Review of a minibinder series against TsaE

The target is the bacterial tRNA threonylcarbamoyladenosine biosynthesis protein TsaE: MEPEKISHFDPSGNIVLTDAQATLSLGITLGQNLTPGTVILLEGDLGSGKTTLVQGIGQGLGITESIVSPTFTLINEYTQGRIPLYHLDLYRLEPSEVVALNLETYWEGVEVIPGIVAIEWPERMSYKPDSYMRVLLTYGEDGTRQAQITSR

The starting design is a 93-residue minibinder: SKYNLPDPSPEVLRLAELIEEILSLDNDEEIDARIAEVLDEVDDPEDREFMRELLEAVKQIAERFRNSSPKRKAQIVLIKVRAFIAAYRELKQ

Backbone model:
């Protein structure tokens, strides 16, 4: 008996992103394939493409609303698509302020419908969920961008 | 406190109460009327525009808020209060 082929979506690896459209396309692939309850921790400097990646995730989910940095909201919730998208930006908060928000609500599946949780500036979290996908966006020496994706 | 805000100033408490009030209104017409009343009381044009953007963002989640548990409602208010404080701090730099 041949072992059953594992047909799971696993984007782990190092991906060269030649331009913003490549970042958007990566996001679309993530939005099309990720399952409810997935937490994505988005790392990278300002301008590295984190919000562009989230815009791609939204497109992959079928969301037609504008997806923008949650400047005034801290968390934007989009329920139009295949599953919800919860988009967080923690840049302006200290870790103690983040703990006070009880963000685990978004991935525990009790108080809200499970979806994709995309967190910008996860460095402000004092601890992380048991399972998550880390995406690090950086610039290469030639001016291209890179995405390093690991799963826990 | 009602919103899990440790020792809030009167201004922060008033903000939390305003956000919860708007989130609890039954329809967009009532929300729009209340937002207009609040903005009429803000003299500074920059502060008025900032407040307008906040309250419009709060309006967009009002239906979700109304359908939420009491624990979740308190969390939503806390999140919006923190977002406002952080954004206003940045505006005034």
């Amino acid at each position: 008996m041949e072992p059953e082929k594992i047909s799971h979506f696993d984007p782990s690896g190092n991906i060269v992103l030649t331009d913003a459209q490549a970042t958007l396309s990566l996001g679309i692939t993530l939005g099309q394939n990720l399952t409810p309850g997935t937490v994505i921790l988005l790392e990278g400097d300002l301008g590295s493409g984190k919000t562009t990646l989230v815009q791609g995730i939204g497109q992959g989910l079928g969301i037609t609303e504008s997806i923008v940095s949650p400047t005034f909201t801290l968390i934007n919730e989009y329920t139009q698509g295949r599953i919800p998208l919860y988009h967080l930006d923690l840049y302006r908060l200290e870790p103690s302020e983040v703990v006070a928000l009880n963000l685990e609500t978004y991935w525990e599946g009790v108080e809200v419908i499970p979806g994709i949780v995309a967190i910008e500036w996860p460095e402000r979290m004092s601890y992380k969920p048991d399972s998550y996908m880390r995406v690090l966006l950086t610039y290469g020496e030639d001016g291209t961008r890179q995405a390093q994706i690991t799963s826990r | 406190s009602k919103y899990n805000l440790p020792d809030p100033s009167p201004e922060v408490l008033r903000l939390a109460e305003l956000i919860e009030e708007i989130l609890s209104l039954d329809n967009d017409e009532e929300i729009d009327a209340r937002i207009a009343e609040v903005l009429d009381e803000v003299d500074d044009p920059e502060d008025r525009e900032f407040m307008r953007e906040l309250l419009e963002a709060v309006k967009q989640i009002a239906e979700r808020f109304r359908n939420s548990s009491p624990k979740r409602k308190a969390q939503i208010v806390l999140i919006k209060v923190r977002a406002f404080i952080a954004a206003y701090r940045e505006l005034k730099q």

The site on TsaE combines loops with short stretches of strand and helix. It offers nonpolar side chains (Phe72, Leu74, Ile75, Leu93, Leu101), exposed backbone, and charged residues (Glu77, Arg92, Glu97, Glu111). The binder meets it mainly with helix 4, along with parts of helix 3 and the loops. All structures and outcomes here are computed, and none was measured in an experiment. Each trial changes the best design so far and is compared with it.

1. R82V replaces an arginine in binder helix 4 that rests against target Leu101. The change is predicted to improve binding and is carried forward. Val82 still touches Leu101 and also reaches target Leu93. A compact nonpolar side chain probably suits these leucines better than a long, charged one.

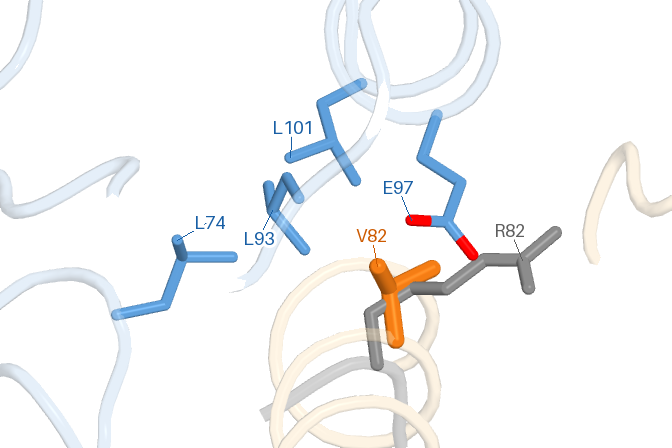
R82V beside target Leu74, Leu93, Glu97 and Leu101, with the old side chain in gray, the new one in orange and target residues in blue. Dashes in these pictures mark polar contacts in a single prediction; the text counts only contacts that most of the models share.

2. A86D puts a carboxylate on helix 4 where alanine lies against target Arg92. Computed binding goes down, so Ala86 stays. Asp86 sits close to target Glu97, while binder Val82 loses target Leu93 and binder Arg89 loses its hydrogen bond to the Arg92 backbone. Repulsion between the acids likely unsettles this end of the interface.

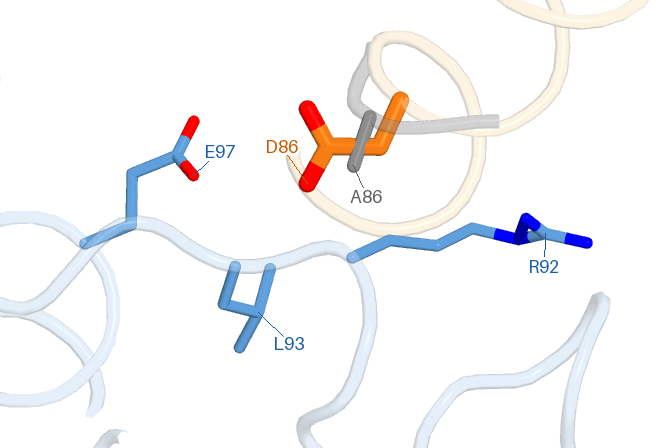
A86D with target Arg92, Leu93 and Glu97.

3. L54H+K80R alters a helix 3 leucine that touches target Phe72 and a helix 4 lysine that hydrogen-bonds to the backbone of target Thr73. The pair is predicted to stabilize the complex, and both changes are kept. His54 only grazes Phe72, whereas Arg80 retains the hydrogen bond and also lies against Thr73. That closer fit may help, but neither change is tested alone.

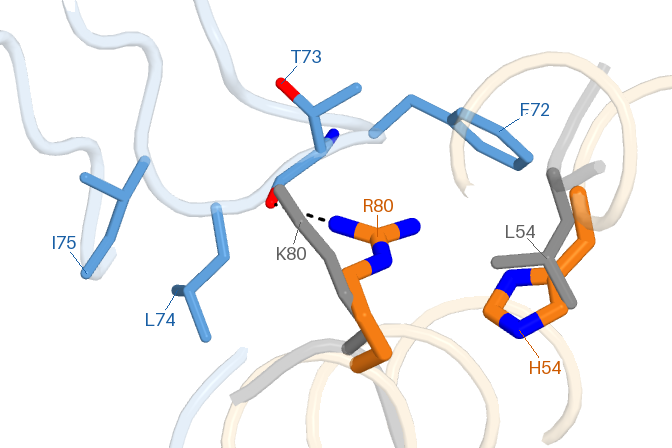
L54H+K80R with target Phe72, Thr73, Leu74 and Ile75.

4. In A86Q+R89K, the original alanine touches target Arg92, and the arginine, a turn further along helix 4, bonds to the Arg92 backbone and forms a salt bridge with target Glu97. The predicted effect is negative, and the pair is dropped. Gln86 contacts target Arg92 and Leu93 and hydrogen-bonds to Glu97, but Lys89 finds no lasting partner and binder Val82 loses Leu93. The losses seem to outweigh the gains, though the two changes cannot be separated here.

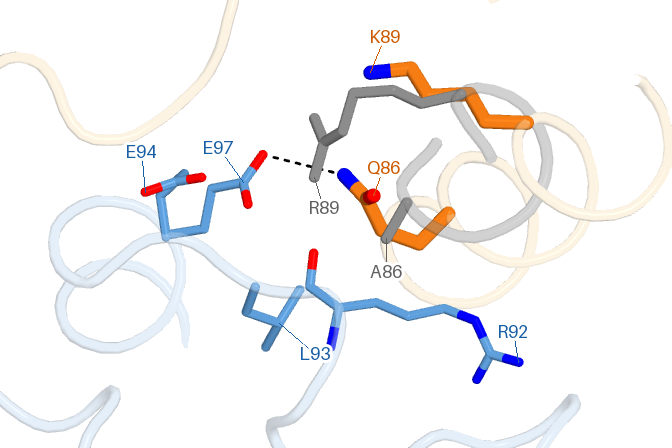
A86Q+R89K near target Arg92, Leu93, Glu94 and Glu97.

5. R89L changes only that arginine, with its links to the target's Arg92 backbone and Glu97 side chain. It is predicted to diminish binding, and Arg89 remains. Leu89 makes no consistent contact with the target. Leucine can neither donate a side-chain hydrogen bond nor pair with an acid, which suggests that these polar links matter.

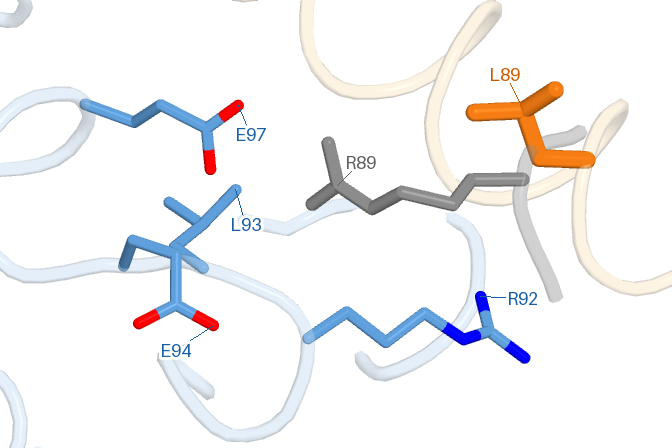
R89L near target Arg92, Leu93, Glu94 and Glu97.

6. R80G removes the side chain that lies against target Thr73 and bonds to its backbone. Computed binding is about the same, and the design keeps Arg80. Gly80 has no persistent target contact, so the arginine's interactions appear to contribute little in this design.

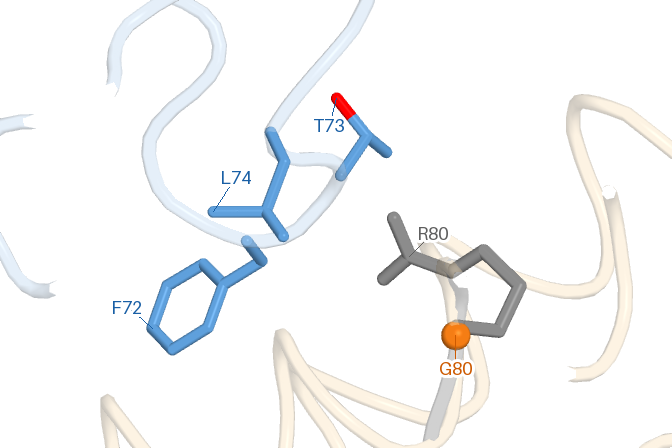
R80G with target Phe72, Thr73 and Leu74.

7. Q75V replaces a helix 4 glutamine that hydrogen-bonds to the backbone of target Leu101 and Asn102, and both touches and bonds to target Thr105. The change is predicted to impair binding severely and is rejected. Val75 still touches Thr105 but makes none of the hydrogen bonds. Other contacts shift too, including a loss of packing between binder Arg72 and target Tyr106. The glutamine amide probably anchors the helix in a way that a short nonpolar group cannot.

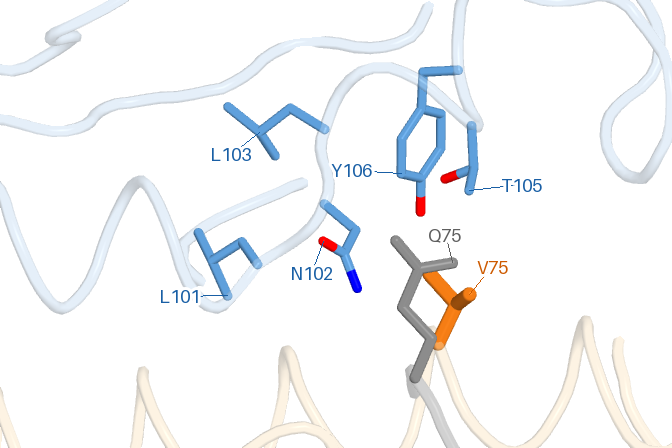
Q75V among target Leu101, Asn102, Thr105 and Tyr106.

8. L78I+I79V reshapes neighbors on helix 4: Leu78 touches target Leu101, and Ile79 touches target Leu74, Ile75 and Leu101. The predicted effect is neutral, and neither change is adopted. Ile78 meets target Ala100 instead, and Val79 gives up Leu74, which binder Val82 now reaches. This nonpolar patch seems able to absorb modest differences in shape.

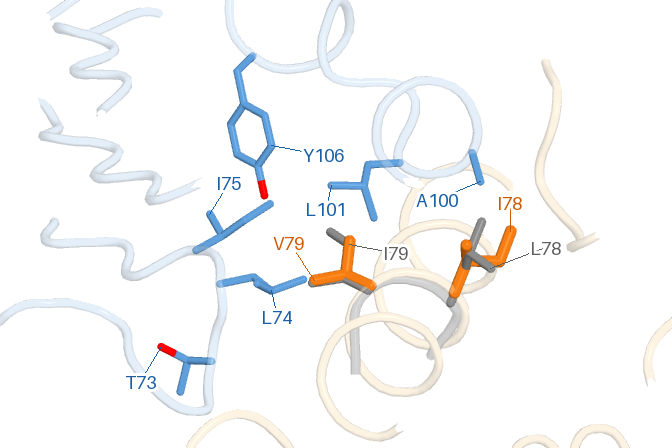
L78I+I79V with target Leu74, Ile75, Ala100 and Leu101.

9. I79M+R89V changes the isoleucine that sits against target Leu74, Ile75 and Leu101, together with the arginine linked to target Arg92 and Glu97. Computed binding goes down sharply, and the pair is discarded. Met79 keeps the isoleucine's partners and adds target Tyr106, but Val89 has no stable contact and binder Glu90 no longer rests against Arg92. Losing Arg89 likely explains part of the drop. The loss is larger than with R89L, and either the methionine or valine's poor fit to helices could account for the difference.

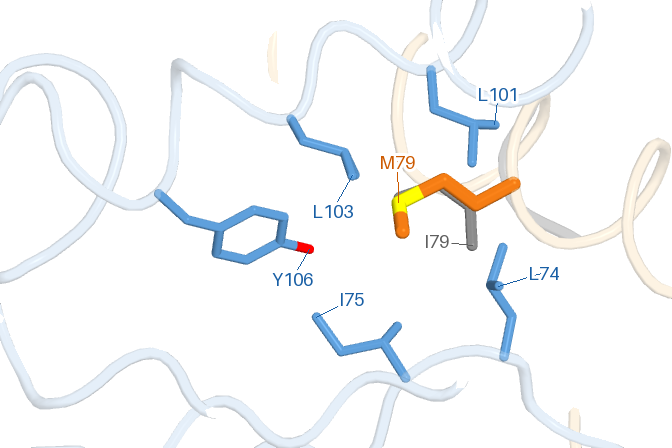
I79M among target Leu74, Ile75, Leu101 and Tyr106.

10. R80I puts a branched nonpolar residue in place of the arginine that touches and bonds to target Thr73. Predicted binding is essentially unchanged, so Arg80 stays. Ile80 does not engage the target reliably, while binder Ala83 gains contact with Thr73. As with glycine, the backbone hydrogen bond appears dispensable.

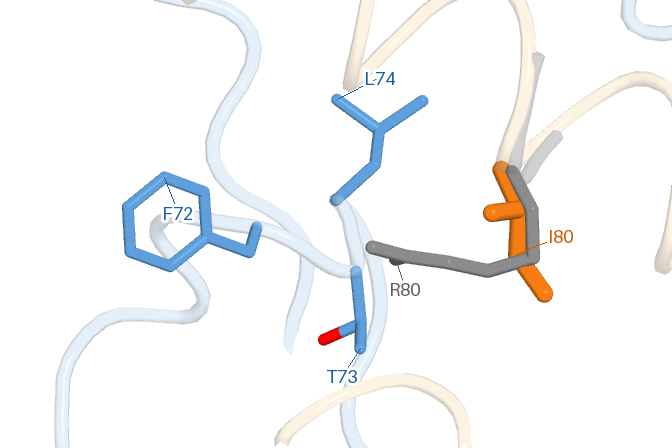
R80I with target Phe72, Thr73 and Leu74.

11. R64K exchanges one basic residue for another in helix 3, where arginine lies against target Glu77 and forms a salt bridge with it. The complex is predicted to be about as stable as before, and Arg64 is retained. Lys64 makes the same contacts, suggesting that either positive group serves here.

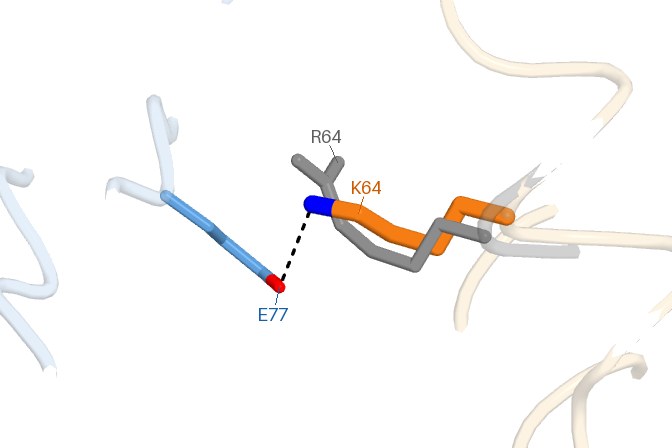
R64K opposite target Glu77.

12. R72P+E90V alters both ends of helix 4. Binder Arg72 forms a salt bridge with target Glu77, hydrogen-bonds to target Tyr106, and rests against that tyrosine and target Val112; binder Glu90 touches and pairs with target Arg92. The changes are predicted to destabilize the complex greatly and are not kept. No bound arrangement can be modelled with confidence, so the new contacts are unknown. Proline cannot supply the arginine's interactions and may distort the helix, and valine removes a charge pair, but the share of each is unresolved.

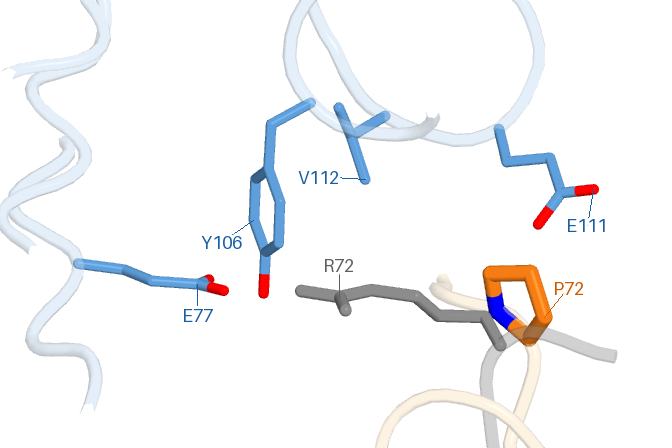
R72P with target Glu77, Tyr106, Glu111 and Val112.

13. A87N adds an amide to helix 4 where alanine only brushes target Arg92. The change is predicted to boost binding strongly and is carried forward. Asn87 lies against target Phe72 and hydrogen-bonds to its backbone and to Arg92, although binder Glu90 loses its salt bridge with that arginine. The likely benefit is that a short polar side chain, able to both donate and accept hydrogen bonds, bridges two target loops.

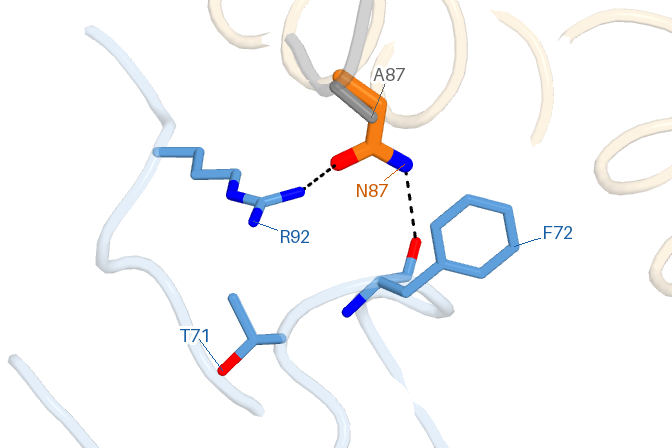
A87N with target Thr71, Phe72 and Arg92.

14. R80Q substitutes a neutral amide for the arginine, which in the best design so far bonds to the backbone of target Thr73. The predicted effect is negative, and Arg80 stays. Gln80 keeps that bond, but binder Asn4 loses its bond to the backbone of target Ala100, and binder Val82 loses target Leu93. Local contacts do not explain the result, particularly as glycine and isoleucine are tolerated here in the design without Asn87.

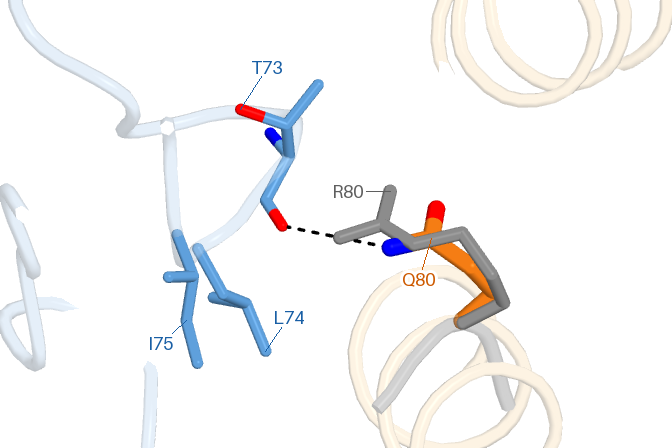
R80Q with target Thr73, Leu74 and Ile75.

15. N4E changes a loop residue near the binder's N-terminus that hydrogen-bonds to the backbone of target Ala100. Computed binding holds roughly level, and Asn4 is kept. Glu4 has no regular partner on the target, so this peripheral bond is probably worth little.

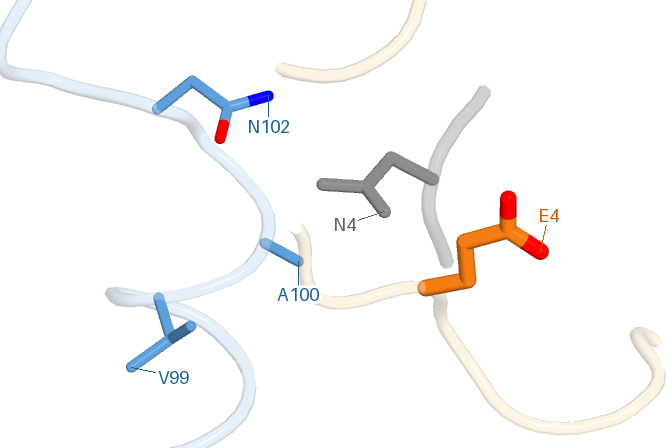
N4E near target Val99, Ala100 and Asn102.

16. A83Y+N87F places aromatic rings on helix 4, where Ala83 touches target Leu74 and Asn87 bridges target Phe72 and Arg92. Together they are predicted to impair binding badly, and both are dropped. Tyr83 bonds to the backbone of target Thr71 and touches Thr71, Phe72, Leu74, Arg92 and Leu93. Phe87 touches Thr71, Phe72 and Arg92 without the asparagine's hydrogen bonds. Further along, binder Leu78 loses target Leu101 and binder Ile79 loses target Ile75. The added bulk may lever the helix off its seat, though the missing Asn87 bonds could also explain much of the loss.

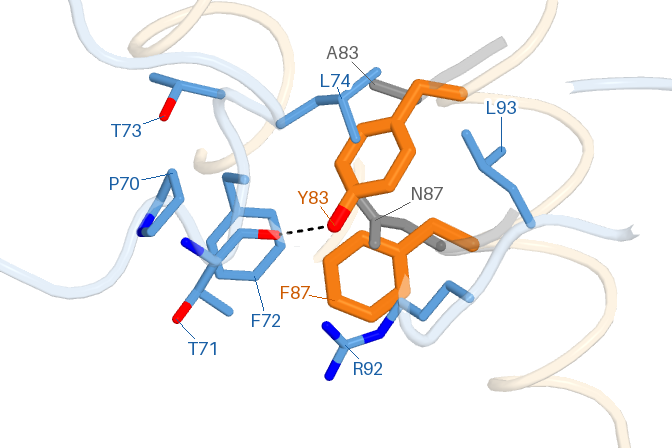
A83Y+N87F among target Thr71, Phe72, Leu74, Arg92 and Leu93.

17. R64K is now made in the design containing Asn87, where binder Arg64 still touches and pairs with target Glu77. There is no appreciable change in predicted binding, and the arginine stays. Lys64 preserves the contact and the salt bridge, again suggesting that the two basic residues are interchangeable here.

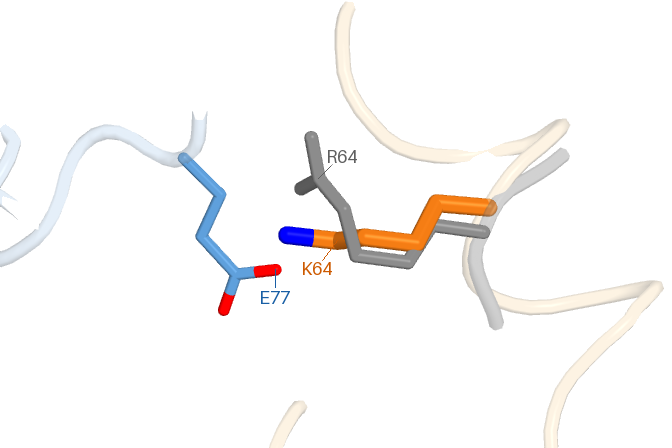
R64K beside target Glu77.

The best design overall comes from trial 13 and carries L54H+K80R+R82V+A87N. It is predicted to bind far better than the starting design.

Its sequence is: SKYNLPDPSPEVLRLAELIEEILSLDNDEEIDARIAEVLDEVDDPEDREFMREHLEAVKQIAERFRNSSPKRKAQIVLIRVVAFIANYRELKQ

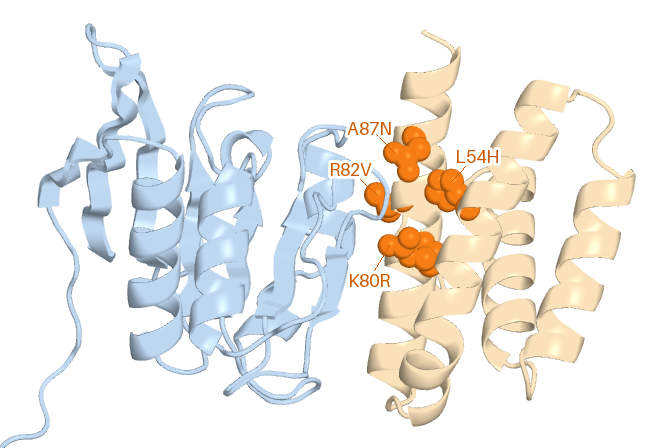
The whole final complex, with the target in pale blue, the binder in pale orange and side chains that differ from the start as orange spheres.

The predictions favor a binder helix with a compact nonpolar middle and polar anchors on either side. In the middle, binder Leu78, Ile79, Val82 and Ala83 cover target Leu74, Ile75, Leu93 and Leu101. Valine is preferred to arginine at 82, and a conservative swap at 78 and 79 is tolerated. On one side, binder Gln75 supplies an amide for target Thr105 and the backbone of Leu101 and Asn102. On the other, binder Asn87 links target Phe72 and Arg92, and binder Arg89 joins the Arg92 backbone to target Glu97. Binder Arg72 is also worth keeping, although it is only changed together with Glu90.

There is more freedom at binder position 64, where arginine or lysine pairs with target Glu77, and at position 4. Position 80 gives mixed results, with nothing tried surpassing arginine. The predictions argue against an acid at 86 near target Glu97, nonpolar replacements at 75 or 89, proline at 72 combined with valine at 90, and aromatic rings at 83 and 87 together. Added contacts do not appear to compensate for losing one of the polar anchors.